Substitutions in a nanobody against a Pseudomonas aeruginosa ACT domain-containing protein

The target is an ACT domain-containing protein from Pseudomonas aeruginosa, and the sequence used here may represent just one domain of it. The site spans two strands, the end of a helix and neighboring loops.

Target sequence: CRASAWSPSTAARPWGRSSSIIVSMRNKPGALHELLVPFHNNGIDLTRIETRPSRSGKWTYVFFIDFVGHHKEPLIKDVLEKIGQEAVALKVLGSYPKAVL

Starting nanobody: EVQLQASGGGFVQPGGSLRLSCAASGYTEEPLYMGWFRQAPGKEREFVSAIRLIGGSDTYYADSVKGRFTISRDNSKNTVYLQMNSLRAEDTATYYCAPVSKREILTGRYDYDYWGQGTQVTVSS

Predicted starting complex, target first:
């Protein structure tokens, strides 16, 4: 599932930050939906979603997700905790000014 | 690439003890939990125990092993252990380790194709 057609309308927040995470989910129907629900329910704009096929012998599907917000904001922490209940692995890469990686 | 090796199985008399090890290497992203599972011939694979690897130390046990088995980890070696005491014939099975999600631990449902090579535990007189 590629999000290249996804073009969320984002006004720059006063804090001006985006975050990146890597999430491993089970390779099953509905995994992407389960991953996205917490972002949707909390109104967090996604700016990038990329998936990579798991290497042979792995049992997960890996998602690279960028979203608006800093990973230390309480709302973002709550979302990441909810994602962590569904995920096999979750790594926060960091937060950065928008449009700069 | 992730490699998981379960080891430490063997033959033991009822009432005996064994310690299983699960060594992991090659993580691209460290799993939040590691679990132990077992499968006896002709039976479905079942959950045995799990331990949180990141951000905590929660442990979980199937009812059938509570009080007899202890899961632990060595923070310095990326190794998870299962200490099995007071072994019974019904503990005879091939034991596997695998990364798991918290949802899978709580529901007992896990849908994945690959389990790797397990380690055999045989409890017999």
């Amino acid at each position: 599932c590629r999000a290249s057609a996804w073009s969320p309308s984002t006004a720059a927040r006063p804090w001006g930050r985006s975050s990146s995470i890597i999430v491993s989910m089970r390779n099953k129907p509905g995994a992407l939906h389960e991953l996205l629900v917490p972002f949707h329910n909390n109104g967090i704009d996604l700016t990038r979603i990329e998936t990579r096929p798991s290497r042979s012998g792995k049992w997960t599907y890996v998602f690279f997700i960028d979203f608006v917000g800093h990973h230390k904001e309480p709302l973002i922490k709550d979302v990441l905790e909810k994602i962590g209940q569904e995920a096999v692995a979750l790594k926060v890469l960091g937060s950065y000014p928008k449009a700069v990686l | 690439e992730v490699q998981l090796q379960a080891s430490g199985g063997g033959f033991v008399q009822p009432g005996g003890s064994l310690r299983l090890s699960c060594a992991a290497s090659g993580y691209t992203e460290e799993p939040l939990y590691m679990g132990w599972f077992r499968q006896a011939p002709g039976k479905e694979r079942e959950f045995v125990s799990a331990i949180r690897l990141i951000g905590g130390s929660d442990t979980y046990y199937a009812d059938s092993v509570k009080g007899r088995f202890t899961i632990s980890r060595d923070n310095s070696k990326n190794t998870v252990y299962l200490q099995m005491n007071s072994l019974r014939a019904e503990d005879t099975a091939t034991y596997y380790c695998a990364p798991v999600s918290k949802r899978e631990i709580l529901t007992g449902r896990y849908d994945y194709d690959y389990w790797g090579q397990g380690t055999q535990v045989t409890v017999s007189s």

Residues are numbered sequentially along each chain, not by an antibody scheme, and CDR1, CDR2 and CDR3 are the binder's three variable loops. None of these binders has been made or tested, so all structures and binding effects are predictions. Each trial is compared with the reference, the best design so far, which at first is the starting nanobody.

Trial 1 makes P99M+V100K in CDR3. The binder's Pro99 hydrogen-bonds through its backbone to target Arg26 and rests against target Trp59 and Val88, while its neighbor Val100 only grazes Arg26 and Val88. The result is a large predicted loss, and the variant cannot be placed reliably on the target. Proline restricts the backbone, so removing it may unsettle the loop, although the new lysine could also be responsible.

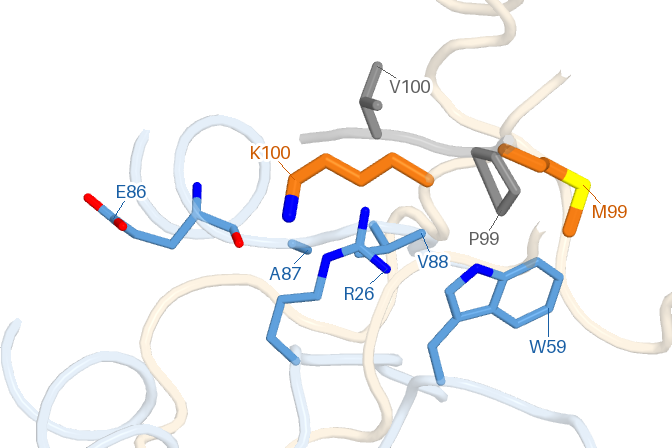
P99M+V100K is shown near target Arg26, Trp59 and Val88, with old side chains in gray, new ones in orange and target residues in blue. Each close-up shows one of several predicted models, with close polar atoms joined by dashes; the text follows the consensus of the predictions, so the two can differ.

Trial 2 turns to CDR1 with P31G+L32R. Binder Pro31 lightly touches target Val88 and Ala89, and binder Leu32 lies against target Gly84 and Ala89 while sharing a backbone hydrogen bond with Val88. Computed binding goes down sharply, and no dependable bound arrangement emerges. A long, charged arginine may fit poorly against such small residues, and glycine may loosen the loop, but the two effects cannot be separated.

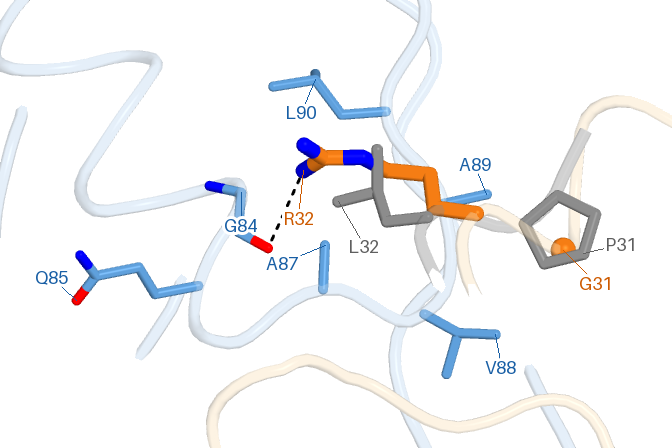
P31G+L32R appears beside target Gly84, Val88 and Ala89.

Trial 3 tests R103N in CDR3. Binder Arg103 makes a backbone-to-backbone hydrogen bond with target Gln85 and lies against target Glu86, forming a salt bridge with it. The substitution is predicted to be harmless, but without a gain it is not kept. Asn103 retains the backbone bond, contacts both target residues and hydrogen-bonds to Glu86, which binder Ser101 now also touches. A neutral polar contact seems able to stand in for the charge pair.

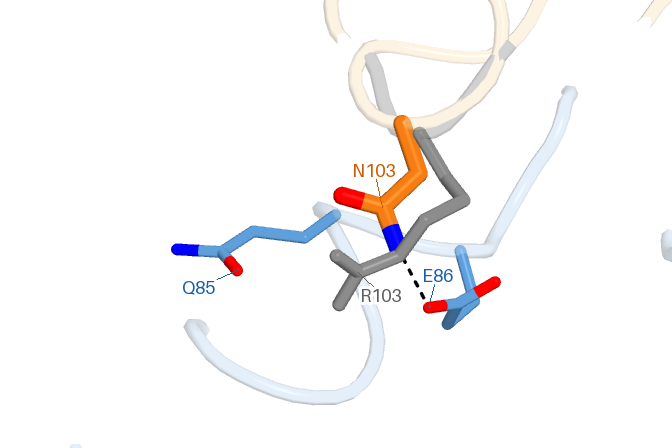
R103N is drawn with target Gln85 and Glu86.

Trial 4 replaces two basic CDR3 residues through K102A+R109S. Binder Lys102 only brushes target Gln85 and Ala87, and binder Arg109 has no lasting contact with the target. Predicted binding is weaker, and the variant's position is uncertain. Such sparse contacts do not explain the result, which might reflect a change in loop shape or overall charge.

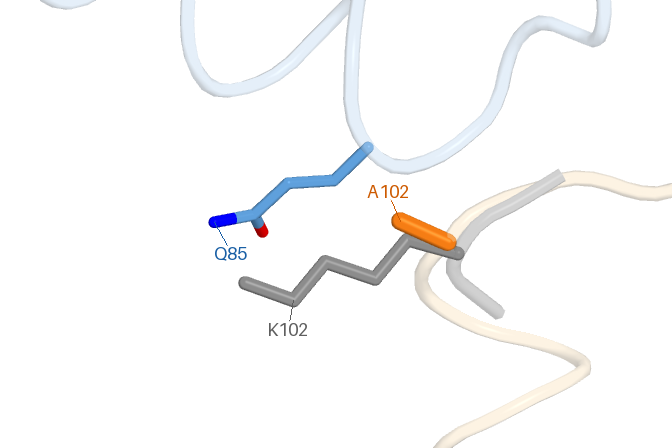
K102A is shown next to target Gln85.

Trial 5, Y114F, removes a hydroxyl group at the end of CDR3, where binder Tyr114 leans on target Trp59 and makes a backbone hydrogen bond with it. Computed binding is essentially unchanged, and the tyrosine stays. Phe114 lacks that bond but contacts target Lys58 and Trp59, while binder Glu29 shifts from target Ser24 and Ala89 to Lys91. The hydroxyl appears dispensable.

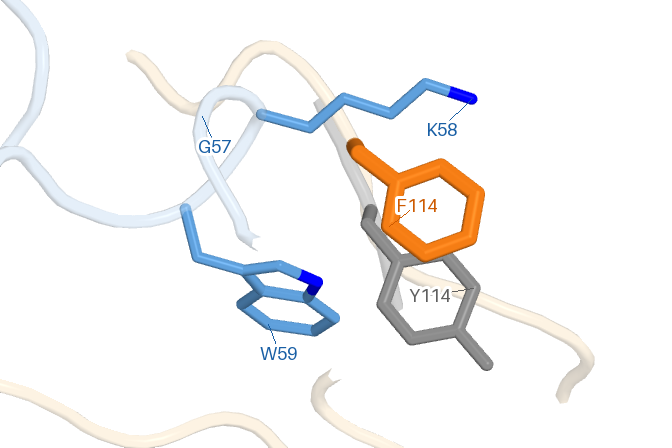
Y114F appears with target Gly57, Lys58 and Trp59.

Trial 6 makes E29I in CDR1. Binder Glu29 hydrogen-bonds to target Ser24 and sits against target Ala89. The substitution is predicted to boost binding, and this variant becomes the reference. Ile29 gives up the hydrogen bond but nestles against target Ile22, Ala89, Leu90 and Lys91, and binder Val2 gains contact with target Trp59. The likely reason is that these strands offer a largely nonpolar surface, to which even lysine can contribute its hydrocarbon stem. A branched hydrophobic side chain can cover it without the cost of stripping water from a carboxylate.

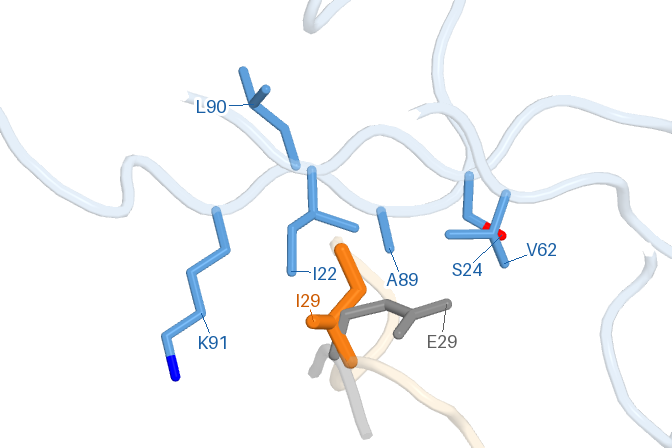
E29I is shown among target Ile22, Ser24, Ala89, Leu90 and Lys91.

Trial 7, L53T+Y110F, pairs a CDR2 substitution with one in CDR3. Neither Leu53 nor Tyr110 of the binder touches the target consistently. Predicted binding holds level, and the pair is not adopted. The new residues also stay clear of the target, which probably explains why they matter so little.

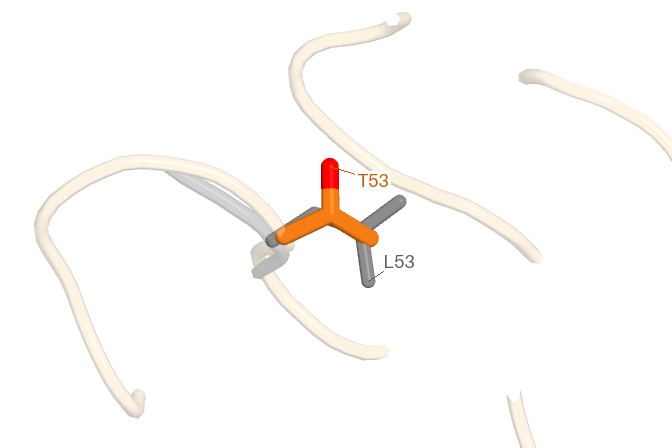
L53T is shown with no target residue near enough to draw.

Trial 8 introduces R103S, replacing the binder arginine that bonds to the backbone of target Gln85 and pairs with target Glu86. There is no appreciable predicted gain or loss, so the reference stands. Ser103 keeps the backbone bond and both touches and hydrogen-bonds to Glu86, and binder Ser101 again moves against that glutamate. Together with the asparagine variant, this suggests that position 103 needs neither length nor positive charge.

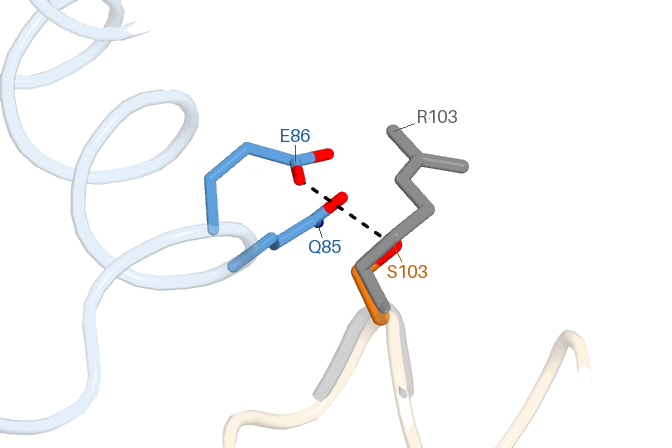
R103S is drawn beside target Gln85 and Glu86.

Trial 9 tests S101K in CDR3. In the reference, binder Ser101 makes only glancing contact with target Arg26 and the stretch from Gln85 to Val88. The substitution is predicted to diminish binding. Lys101 does form a salt bridge with target Glu86, and binder Asp111 gains contact with target Lys28. However, the new lysine also presses against target Arg26, which loses a hydrogen bond to binder Tyr112. A bulky positive group beside that arginine plausibly costs more than the salt bridge returns.

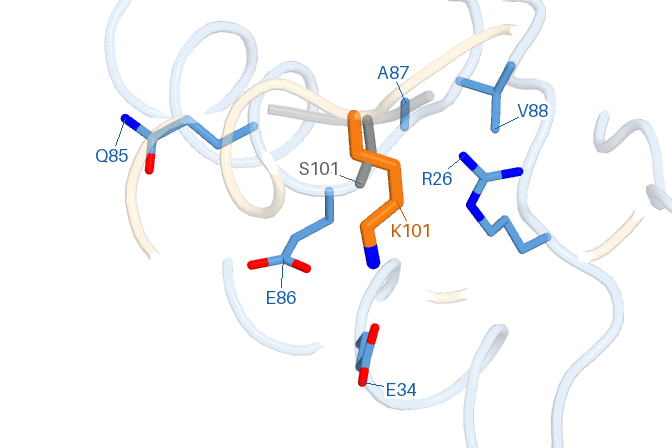
S101K appears with target Arg26, Gln85, Glu86 and Val88.

Trial 10 combines CDR1 and CDR3 substitutions in P31G+D113E. Binder Pro31 skims target Val88 and Ala89, whereas binder Asp113 makes no persistent contact. Predicted binding is much weaker, with no trustworthy model of the complex. Both variants containing P31G have now fared badly, hinting that the proline supports the shape of CDR1, though each carries a second substitution that could be to blame.

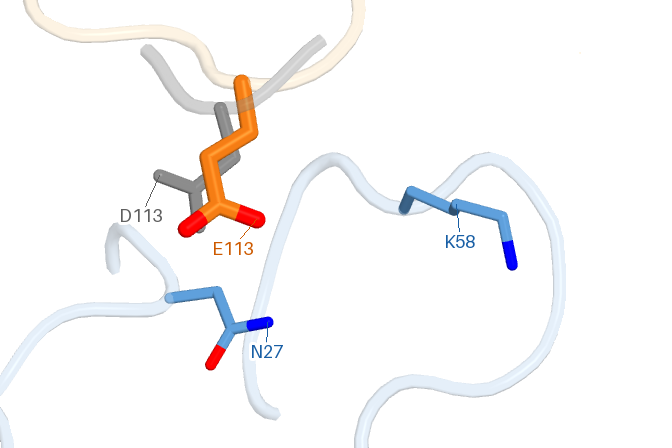
D113E is shown near target Asn27 and Lys58.

Trial 11, Y114P, removes the binder's aromatic ring that now lies against target Lys58 and Trp59. Computed binding stays about the same, and the reference is retained. Pro114 has no regular target contact, binder Val2 leaves Trp59, and binder Tyr112 loses both its packing and its hydrogen bond with target Arg26. The contacts do not explain this tolerance, but the ring at 114 seems not to be essential.

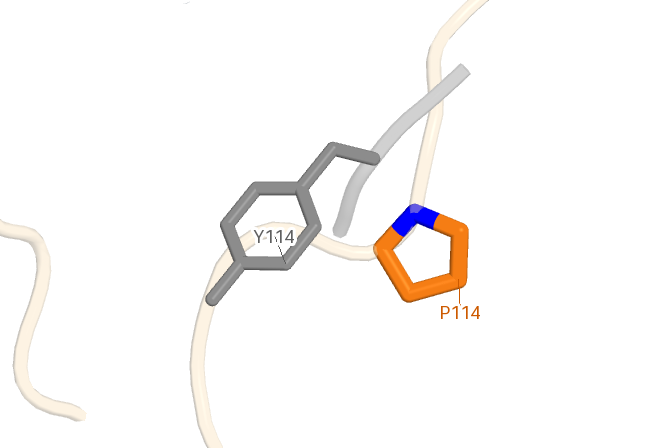
Y114P is shown with no target residue close enough to include.

Trial 12 makes S101K+R103G. Binder Ser101 sits loosely near target Arg26 and Glu86, while binder Arg103 holds its backbone bond to target Gln85 and its salt bridge to Glu86. The pair is predicted to be very harmful, and no clear binding geometry remains. Because the predicted loss exceeds that of S101K alone, glycine appears to add to the damage in this setting. Unlike asparagine or serine, it offers Glu86 no side-chain partner, and it makes the backbone more flexible.

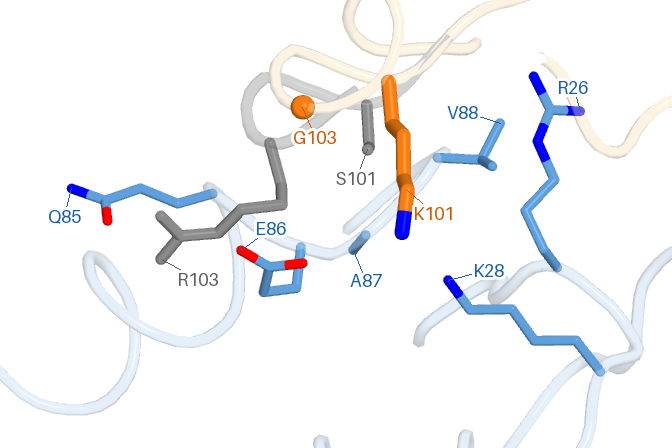
S101K+R103G is drawn with target Arg26, Lys28, Gln85 and Glu86.

Trial 13 tests I29S, where the binder's isoleucine covers target Ile22, Ala89, Leu90 and Lys91. Computed binding goes down. Ser29 scarcely reaches Ile22, Ala89 and Lys91, and binder Leu32 loses its contact with Ala89. Since isoleucine outperforms both glutamate and serine, its advantage probably comes from nonpolar bulk and not merely from the absence of a charge.

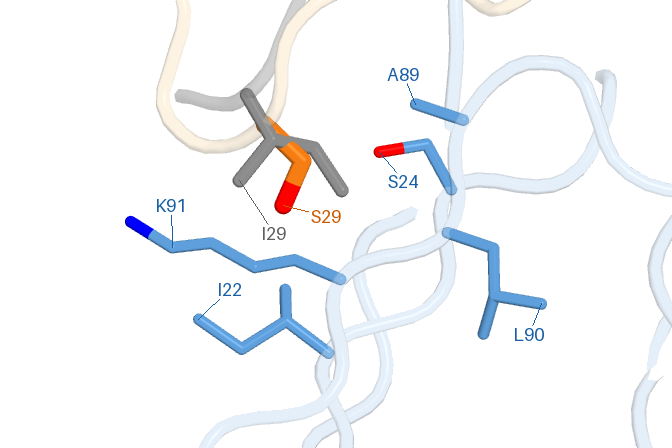
I29S appears among target Ile22, Ala89, Leu90 and Lys91.

Trial 14 introduces two aromatic residues with I29H+P99W. Binder Ile29 occupies the same strand surface, and binder Pro99 touches target Val88 and hydrogen-bonds through its backbone to target Arg26. A large predicted loss follows, leaving the new contacts undefined. Histidine may be too polar for the strands, and tryptophan may distort CDR3. Both replacements of Pro99 accompany steep predicted losses, but neither is tested alone.

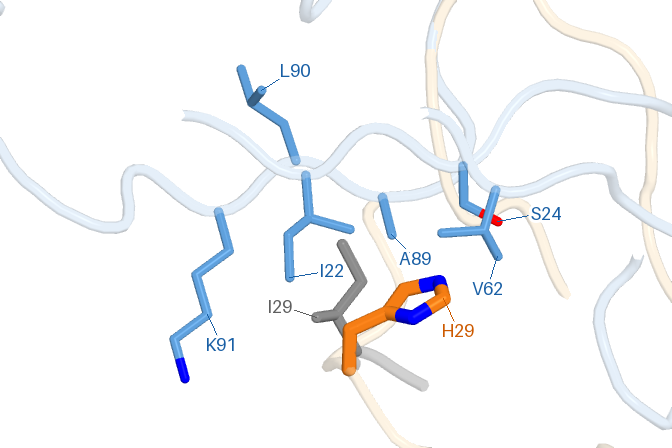
I29H is overlaid on the earlier design's pose, with target Ile22, Ser24, Ala89 and Lys91.

Trial 15 makes Y110F+D113M in CDR3, where neither Tyr110 nor Asp113 of the binder has a stable target contact. The pair is predicted to be helpful, and both substitutions join E29I in the reference. Phe110 remains off the target, but Met113 settles against target Arg26. Binder Glu104 also gains packing against Arg26, and binder Tyr112 reaches target Lys28 and Pro29. In exchange, Tyr112 loses its hydrogen bond to Arg26, and binder Val2 and Pro99 lose contact with target Trp59 and Val88, respectively.

Methionine is flexible and nonpolar, which suits it to lying along an arginine side chain. D113M is the likelier contributor, since Y110F made no evident difference alongside L53T, but no variant isolates either substitution.

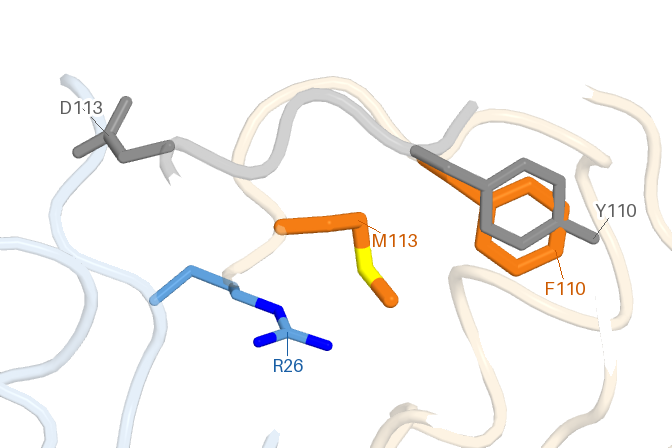
Y110F+D113M is shown with target Arg26, the old binder overlaid on the new pose.

Trial 16 tests T28S+Y114R. Binder Thr28, in CDR1, has no sustained target contact, and binder Tyr114 rests on target Trp59. The pair is predicted to be harmless and is not carried forward. Arg114 still lies against Trp59, although binder Ile29 loses contact with target Leu90. With phenylalanine, proline and arginine all tolerated, position 114 appears to make few demands on its side chain.

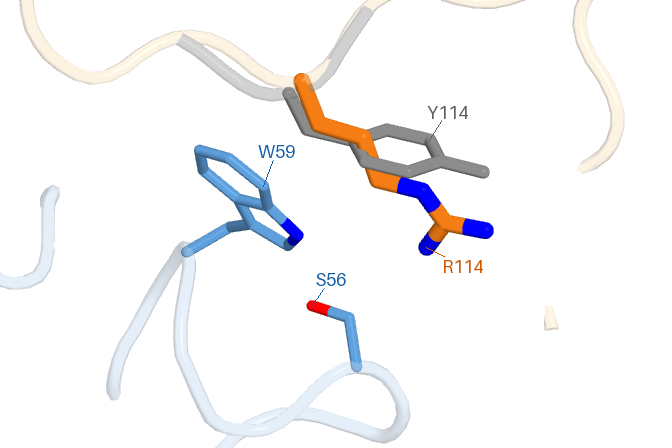
Y114R appears beside target Ser56 and Trp59.

Trial 17 makes E104P+Y112E in CDR3. Binder Glu104 lies against target Arg26 and forms a salt bridge with it, while binder Tyr112 spreads over target Arg26, Lys28 and Pro29. Computed binding falls steeply, and the variant finds no convincing placement. The pair removes a charge partner and a broad aromatic surface together, and proline may also bend the loop. Any of these could account for the result.

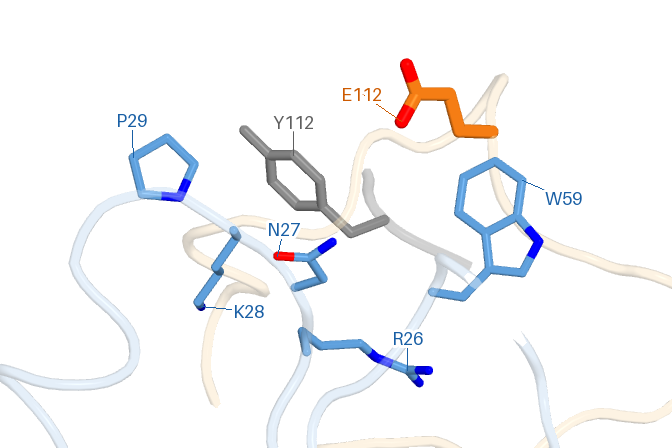
Y112E is overlaid on the earlier design's pose, with target Arg26, Lys28 and Pro29.

The best design overall is that of trial 15, which carries E29I+Y110F+D113M. Its predicted binding is much stronger than that of the starting nanobody, although confidence in the modelled interface is only moderate.

Final sequence: EVQLQASGGGFVQPGGSLRLSCAASGYTIEPLYMGWFRQAPGKEREFVSAIRLIGGSDTYYADSVKGRFTISRDNSKNTVYLQMNSLRAEDTATYYCAPVSKREILTGRFDYMYWGQGTQVTVSS

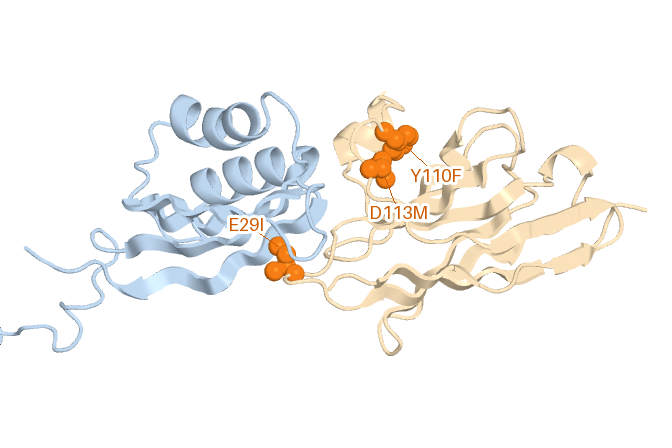
The whole final complex is shown with the target in pale blue, the binder in pale orange and the side chains that differ from the start as orange spheres.

The predictions favor a binder that meets the target's strands with nonpolar CDR1 side chains. The clearest case is position 29, where isoleucine covers target Ile22, Ala89, Leu90 and Lys91 better than a small polar or acidic residue does. Binder Leu32 extends this patch to target Gly84 and shares a backbone bond with target Val88.

In CDR3, the favored design surrounds target Arg26 with a backbone bond from Pro99, an acidic side chain at 104, an aromatic ring at 112 and methionine at 113, although the evidence for each comes from paired substitutions. Binder position 103 accepts arginine, asparagine or serine, all of which keep the backbone bond to target Gln85 and a polar contact with target Glu86, and position 114 is more permissive still. The predictions argue against lysine at binder position 101 despite its salt bridge. Less certainly, they discourage putting glycine at 31 or 103, replacing Leu32 or Pro99, and removing Lys102 and Arg109 together.